Side-chain substitutions in a minibinder against an archaeal nucleoside 2-deoxyribosyltransferase

The site on nucleoside 2-deoxyribosyltransferase from a Candidatus Pacearchaeota archaeon mixes aromatic, aliphatic and charged side chains across helices, strands and loops. The chemical problem is to cover its nonpolar surface without stranding polar groups away from water. All structures here are modeled, so every effect on binding is a prediction, not a measurement.

Target sequence: MKKLVYLAGPIEKCSDKEISQWRLECSNAFLENIITINPYRAESDSDSSETKKRILMKNYMDTKSCDLILAYLPKEINDRRPSYGTVFEIAWGYSLQKPVIIVSDDDEVHNHPLLATAGALFYNFTDAIDYINILLGEYQKTTATTKYEEIGTGLWPKVSEC

Starting binder, 90 residues: SREERREKGLERLRRIQARFREGAEEIGADPEKVKKIDALFSLGIERLEEQDPDEVPSLVTAFLRNVIRPAIIEELGEENFEILLFAMFR

Predicted starting complex, target first:
Amino acid sequence: MKKLVYLAGPIEKCSDKEISQWRLECSNAFLENIITINPYRAESDSDSSETKKRILMKNYMDTKSCDLILAYLPKEINDRRPSYGTVFEIAWGYSLQKPVIIVSDDDEVHNHPLLATAGALFYNFTDAIDYINILLGEYQKTTATTKYEEIGTGLWPKVSEC
Amino acid sequence: SREERREKGLERLRRIQARFREGAEEIGADPEKVKKIDALFSLGIERLEEQDPDEVPSLVTAFLRNVIRPAIIEELGEENFEILLFAMFR
Repeated sequence: MKKLVYLAGPIEKCSDKEISQWRLECSNAFLENIITINPYRAESDSDSSETKKRILMKNYMDTKSCDLILAYLPKEINDRRPSYGTVFEIAWGYSLQKPVIIVSDDDEVHNHPLLATAGALFYNFTDAIDYINILLGEYQKTTATTKYEEIGTGLWPKVSEC
Repeated sequence: SREERREKGLERLRRIQARFREGAEEIGADPEKVKKIDALFSLGIERLEEQDPDEVPSLVTAFLRNVIRPAIIEELGEENFEILLFAMFR
């Protein structure tokens, strides 16, 4: 069963690498049934207010349709303000009763009571990705490797044996 | 190295097991059911020690998803699984 994970994080005033690298790494680390939604789009006429309104509405509809929001809150990329888009997406997820997973490399985020209410706080991607894989992931049955075949043949202990 | 990778994966799984015990105690879960799941963690760790070191990190994730998740849901219920999963990773 496919599961949709929306990748919320800063885009404005970020390099292409800052926008894309963590999203690509997450997408590659998720199990095959987990499909990521990346709100970053190729550059268009971003100065048009009509284009910005369409992008915002599209992002809202994507958060509404997803199964989980993974939000990245890095230490200040802009030393003057946080990412408004990411905060909107966290708030939408909370309002829509979606699971929200927040990865922060900033201890100030850890102490903010609103974020602790809105989502589950993590301090590294490895733990957040493993959490999402365990919560939403499905082991796909393939003929690809013996390790998947061993899992499927009952290599693992069972609770009834304990 | 390959052995370091195995040890890191196993150490991580033991840490998750300890956090499971702590979280289960905090929610007042049935001690007999918690003991069964804890034993399942220990047996899984023993089997992972025998596996190819390069495969252990992915097998840890598979063990948690395919063995521990269904065991917690069956013994303690789905609401408790969500609470305990969060505790296991914090």

Substitutions are always in the binder, and target residues are marked as such. Each trial is built on and compared with the reference, the best design so far. The first reference is the starting binder, which has no reliable placement on the target.

Trial 1. R12->M + E55->L, in helices 1 and 3, is disfavored by the calculation. Two charged side chains become nonpolar, but neither design settles into a credible pose, so contacts cannot explain the difference. The reference stands.

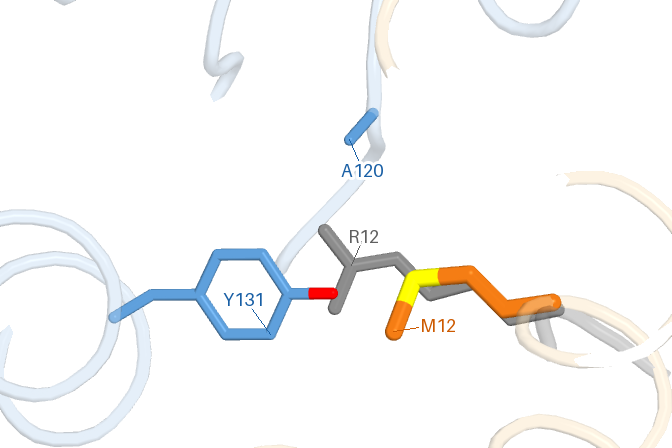
R12->M near target A120 and Y131, with the old binder laid onto the new pose; the old side chain is gray, the new one orange and target residues blue. Throughout, dashed lines are the polar contacts of just the one model drawn; only those that persist from model to model count as bonds in the text.

Trial 2. R65->F + F86->H is predicted to strengthen binding greatly. The binder now has a defined pose, with F65 in helix 3 resting against target L31, I134, Y139 and Y148, while H86 in helix 4 only grazes target A120 and Y131. A phenyl ring plausibly suits the nonpolar patch around position 65 better than charged arginine, though neither substitution is tested alone. Both carry forward.

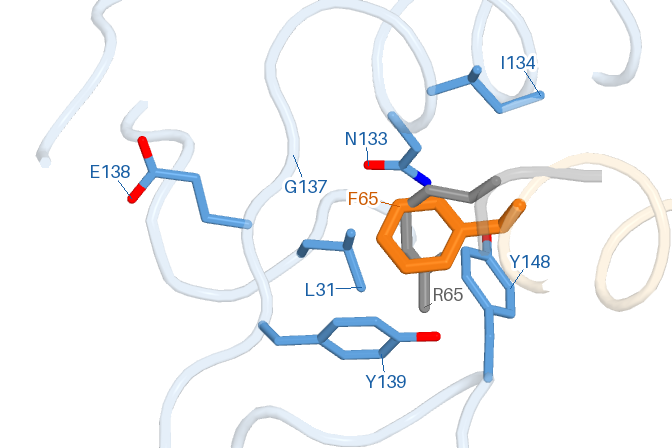
R65->F among target L31, I134, Y139 and Y148.

Trial 3. The calculation favors R90->Q, at the binder's C-terminus. A positive charge is removed, but neither side chain keeps a consistent contact with the target, leaving the gain unexplained. Q90 joins the reference.

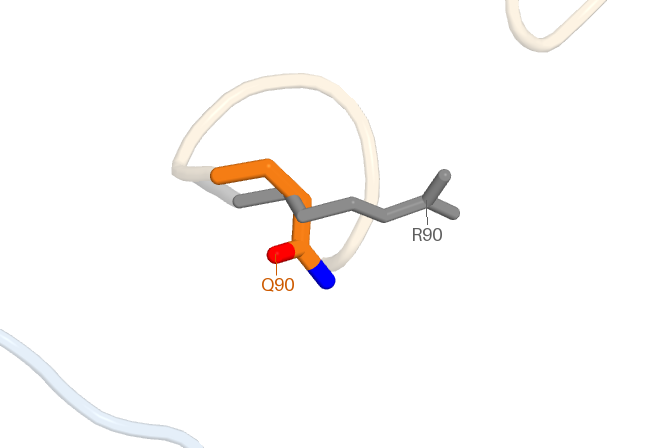
R90->Q, with no target residue close enough to draw.

Trial 4. R12->Y + A62->Y is expected to hurt badly. Position 12 trades salt bridges with target D127 and D130 for a hydrogen bond to the latter. In helix 3, A62 lies against target I151, whereas Y62 meets target Y148, E149 and W156. Binder R47 and T61 also lose hydrogen bonds to the target. Lost charge pairing, added bulk or both may be responsible, and neither substitution is kept.

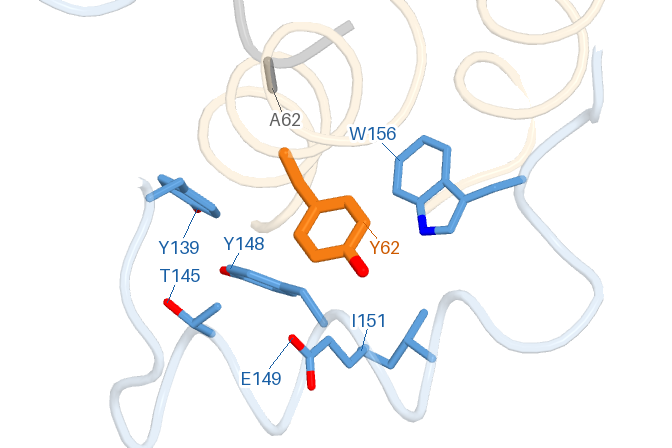
A62->Y beside target Y148, E149, I151 and W156.

Trial 5. F89->L, in helix 4, is predicted to weaken binding sharply. The ring spans target F122, D127, D130, Y131 and I134, of which leucine reaches only Y131. In this pose the smaller side chain seems to give up more packing than new contacts from binder E82 and H86 repay. F89 stays.

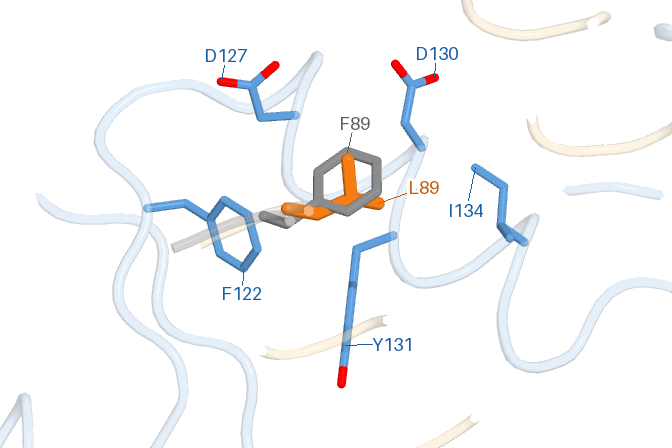
F89->L facing target F122, D127, D130, Y131 and I134.

Trial 6. R47->E, in helix 2, is expected to hurt. Arginine hydrogen-bonds to the backbone of target L155 and W156, lies along target L155 and P157, and forms a salt bridge with target E161. Glutamate merely brushes target L155, probably because it cannot donate those hydrogen bonds and is repelled by the nearby acid. The reference keeps R47.

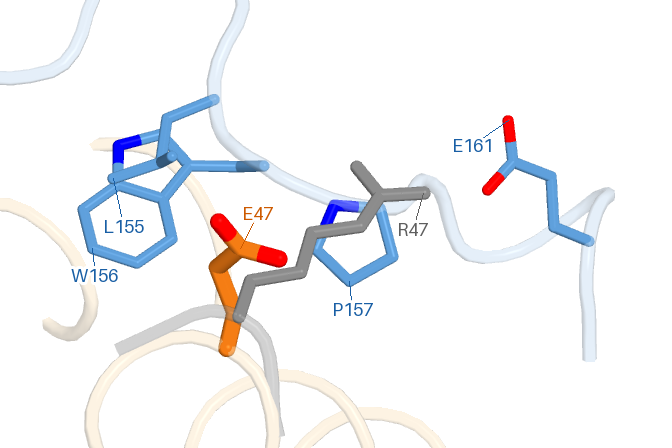
R47->E beside target L155, W156, P157 and E161.

Trial 7. The calculation strongly disfavors L43->Y + A62->L. In helix 2, Y43 retains leucine's contact with target P157, reaches target W156 and hydrogen-bonds to the backbone of target L155. Position 62 switches from target I151 to Y148. Meanwhile binder A39 and L40 let go of target C162 and K158, respectively, and binder R47 loses its own bond to target L155. The larger side chains may unseat their neighbors, and the pair is dropped.

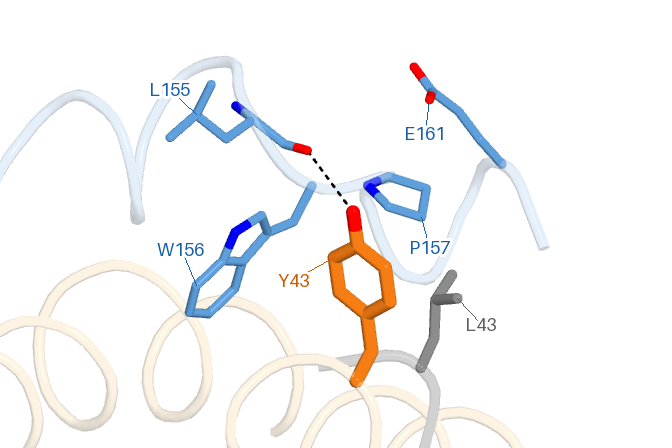
L43->Y near target L155, W156 and P157.

Trial 8. V67->T + L85->Q is predicted to weaken binding greatly. In the reference, V67 in helix 3 touches target W156, and L85 in helix 4 nestles among target Y131, I134 and L135. The variant cannot be placed reliably and is discarded. Polar groups likely fit these nonpolar contacts poorly, although the two effects cannot be separated.

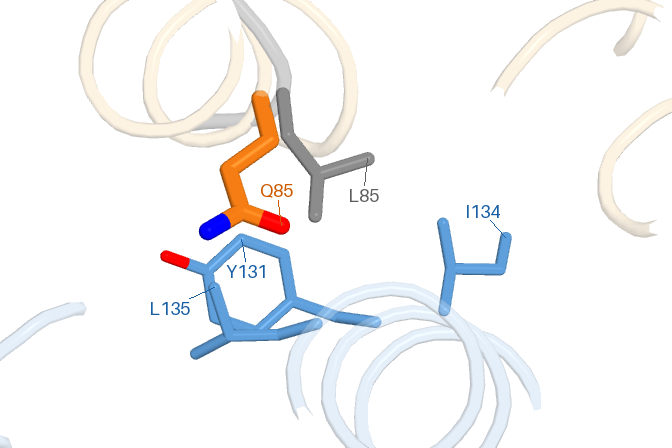
L85->Q near target Y131, I134 and L135, with the variant laid onto the earlier design's pose.

Trial 9. L64->V + V67->F, both in helix 3, is expected to hurt considerably. Position 64 still touches target I134, and F67 adds target G152 to valine's contact with target W156. Among other shifts, binder L40 loses target K158 and V159. Both positions stay nonpolar, so shape is the likelier problem, perhaps crowding by the ring or valine's lower helix propensity. The reference is unchanged.

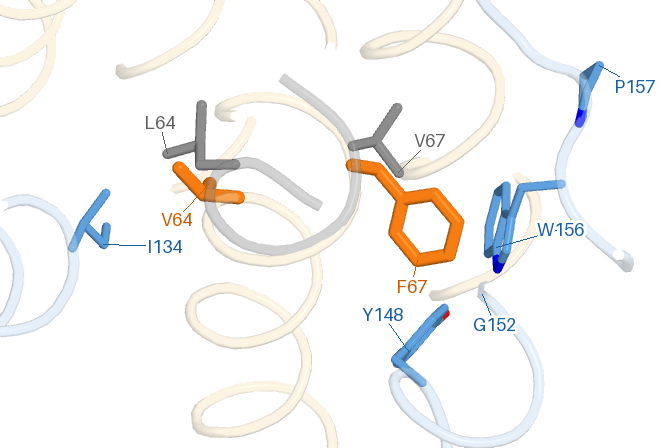
L64->V + V67->F with target I134, G152, W156 and P157.

Trial 10. F81->Y + F89->L, both in helix 4, is strongly disfavored by the calculation. F81 leans on target I134, but Y81 only skims target L135. The pose shifts, and the broad contact of F89 gives way to L89 against target P99, Y131 and L135. Binder R12 loses its salt bridges and moves onto target F122. Helix 4 appears to lose its seating, and neither substitution carries forward.

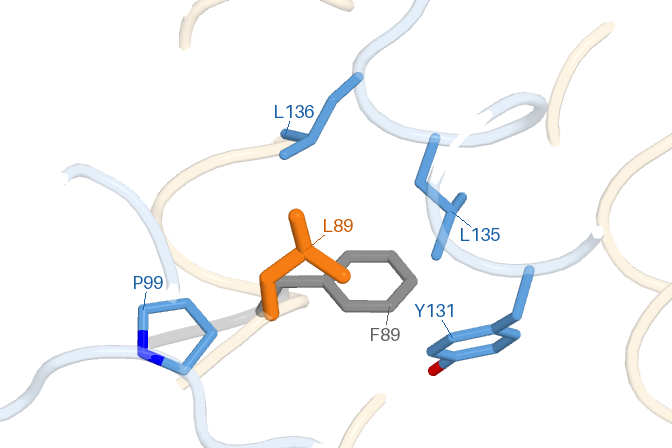
F89->L near target P99, Y131 and L135, with the old binder laid onto the new pose.

Trial 11. R69->H, in helix 3, is predicted to weaken binding severely. Arginine lies against target I134 and hydrogen-bonds to its backbone, while the histidine variant has no dependable pose. Histidine can also donate a hydrogen bond, but is probably too short to make this one. R69 stays.

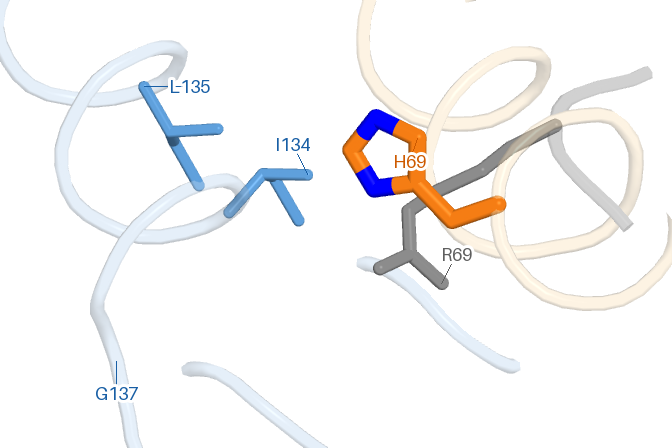
R69->H beside target I134, L135 and G137.

Trial 12. S58->T + A62->E, both in helix 3, is expected to help. Where serine has no lasting contact, T58 touches target T142. Position 62 leaves target I151 for target Y139, K141, T142 and T145, and hydrogen-bonds to the target's T142 backbone and its T142, T145 and W156 side chains. These donors plausibly suit a carboxylate well enough to offset losses elsewhere, including the salt bridge from binder R12 to target D127. The credit belongs to the pair, and both enter the reference.

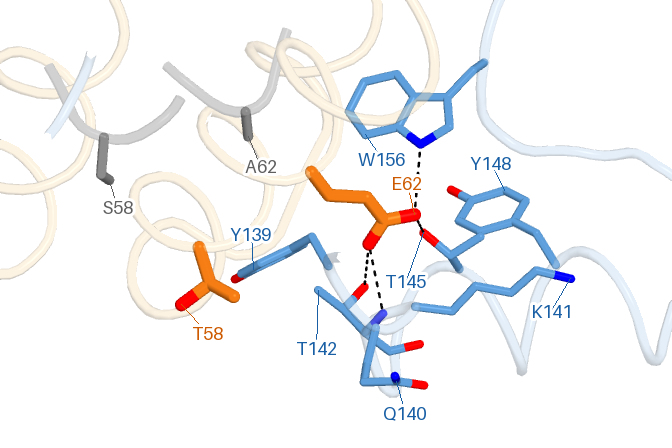
S58->T + A62->E among target Y139, K141, T142, T145 and W156.

Trial 13. The calculation heavily disfavors L40->M + R69->M. In helix 2, L40 fits against target P157, K158, V159 and C162, while R69 now bonds to the backbone of target I134 and G137. The variant has no trustworthy placement and is set aside. Methionine's inability to donate those bonds is a likely cause, though the change at position 40 may contribute.

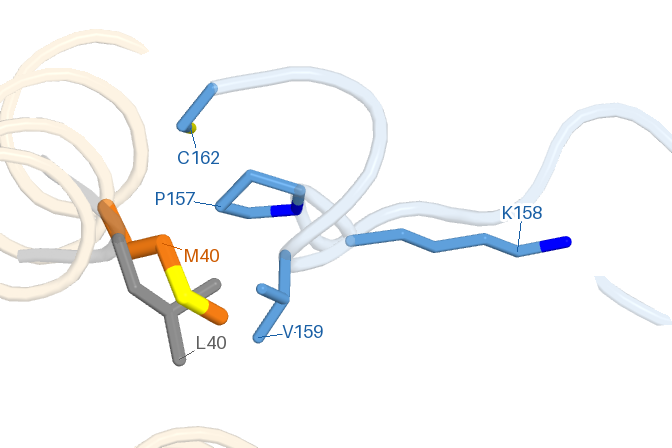
L40->M near target P157, K158, V159 and C162.

Trial 14. F63->K, in helix 3, is expected to hurt greatly. Lysine touches target W156 as phenylalanine does, but the pose moves. Binder R12 regains target D127, while binder A39 and L40 lose packing against the target's C-terminal stretch. A flexible, charged chain apparently supports this region less well than an aromatic ring. F63 remains.

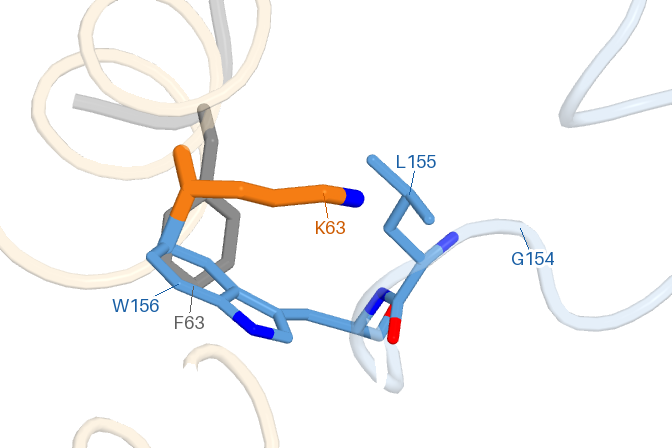
F63->K beside target G154, L155 and W156.

Trial 15. R47->M + F65->W is predicted to weaken binding substantially. M47 touches target L155 but lacks arginine's hydrogen bond to that backbone and its contact with target P157. W65 gains target E138 and a backbone hydrogen bond to target G137, yet gives up phenylalanine's contacts with target L31 and N133. Either the missing donor at position 47, consistent with trial 6, or the larger ring could be responsible. Neither is retained.

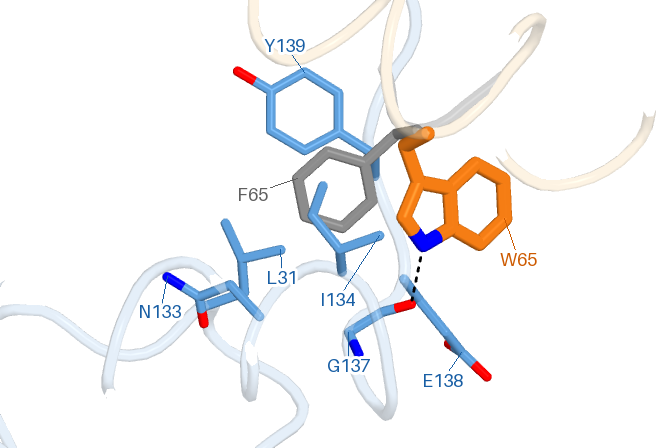
F65->W among target L31, N133, I134, G137, E138 and Y139.

Trial 16. E55->K + L59->I, both in helix 3, is disfavored by the calculation. E55 hardly reaches target A144, and K55 finds no stable partner. L59 lies against target T142 and W156, whereas I59 turns to target Y148. Binder E62 loses its hydrogen bonds to target W156 and the target T142 backbone, which may explain the decline. The reference holds.

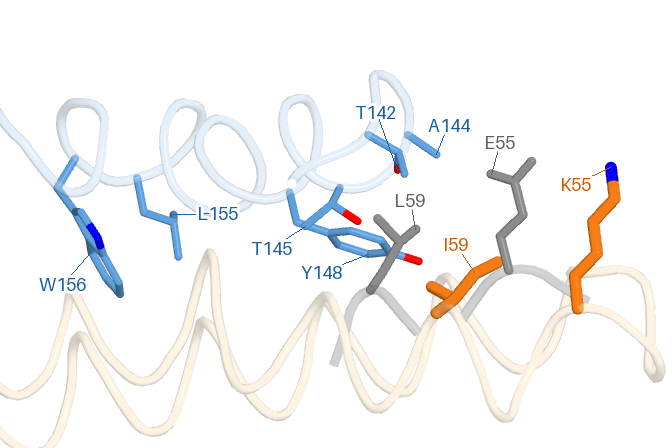
E55->K + L59->I near target T142, A144, Y148 and W156.

Trial 17. F89->L, made on the current reference, is predicted to strengthen binding. Here F89 touches only target D130 and I134. L89 sits against target D130 and Y131, and binder E62 gains packing with target W156. The background differs from trial 5 only by S58->T + A62->E, and the ring's contact is now narrower, so replacing it plausibly costs less. L89 is kept.

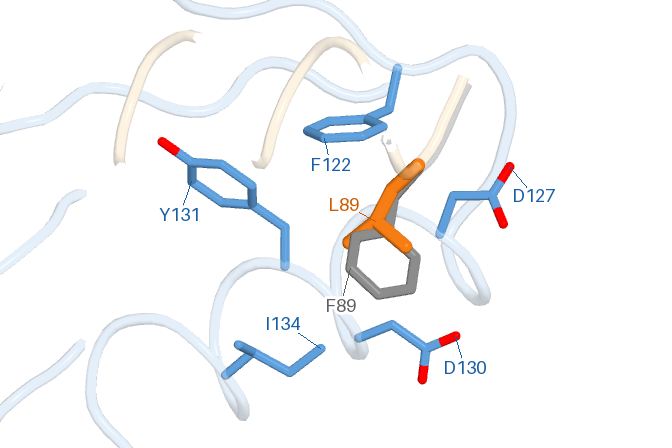
F89->L with target F122, D127, D130, Y131 and I134.

Trial 18. R69->V is expected to hurt severely. Valine preserves the contact with target I134 but cannot form arginine's hydrogen bonds to the backbone of target I134 and G137. Binder F65 also loses target G137, and binder E82 loses a backbone hydrogen bond to target Y131. Packing alone seems insufficient here, and the reference keeps R69.

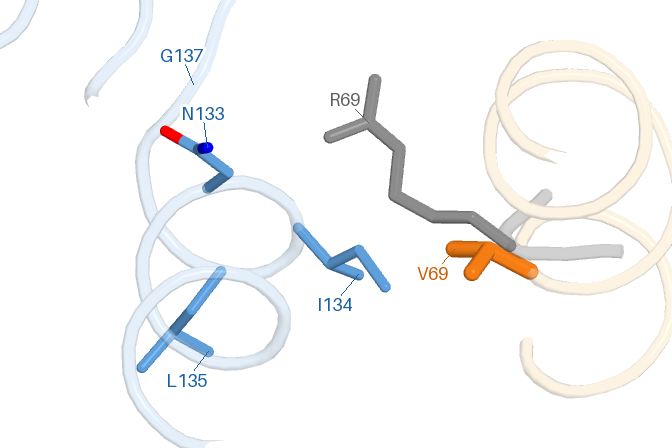
R69->V beside target N133, I134, L135 and G137.

The best design is that of trial 17, carrying S58->T + A62->E + R65->F + F86->H + F89->L + R90->Q. It has a confidently modeled interface and is predicted to bind far better than the start.

Final sequence: SREERREKGLERLRRIQARFREGAEEIGADPEKVKKIDALFSLGIERLEEQDPDEVPTLVTEFLFNVIRPAIIEELGEENFEILLHAMLQ

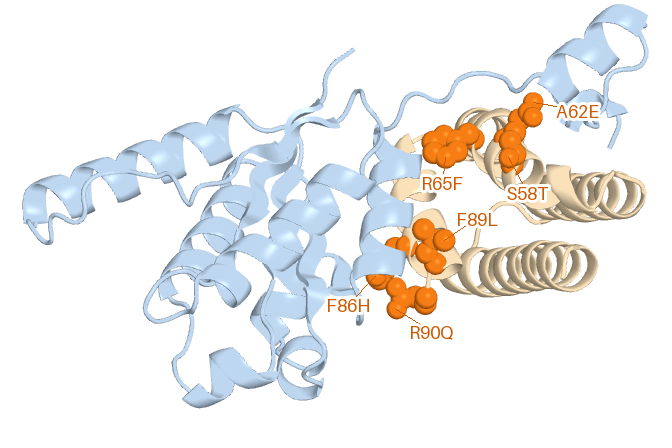
The whole final complex, with the target pale blue, the binder pale orange and side chains that differ from the start as orange spheres.

Around the target helix bearing Y131, I134 and L135, the predictions favor nonpolar cover from binder F65, F81 and L85. Beside them, binder H86 hydrogen-bonds to the backbone of target L121, and binder R12 pairs with target D130. Position 89 depends on context, with leucine favored only once T58 and E62 are present. Along the target stretch from L155 to C162, the favored packing comes from binder L40, L43, L59, F63 and V67.

The predictions also favor well-placed polar groups: arginines at binder positions 47 and 69 to reach the target backbone, and glutamate at 62, alongside T58, to accept hydrogen bonds from target T142, T145 and W156. They disfavor shorter side chains or loss of the donor at 69, charge reversal at 47 and lysine at 63. Less certainly, since the evidence comes from paired substitutions, they argue against bulky hydrophobes at 62, larger side chains at 43, 65 and 67, and polar ones at 67 and 85.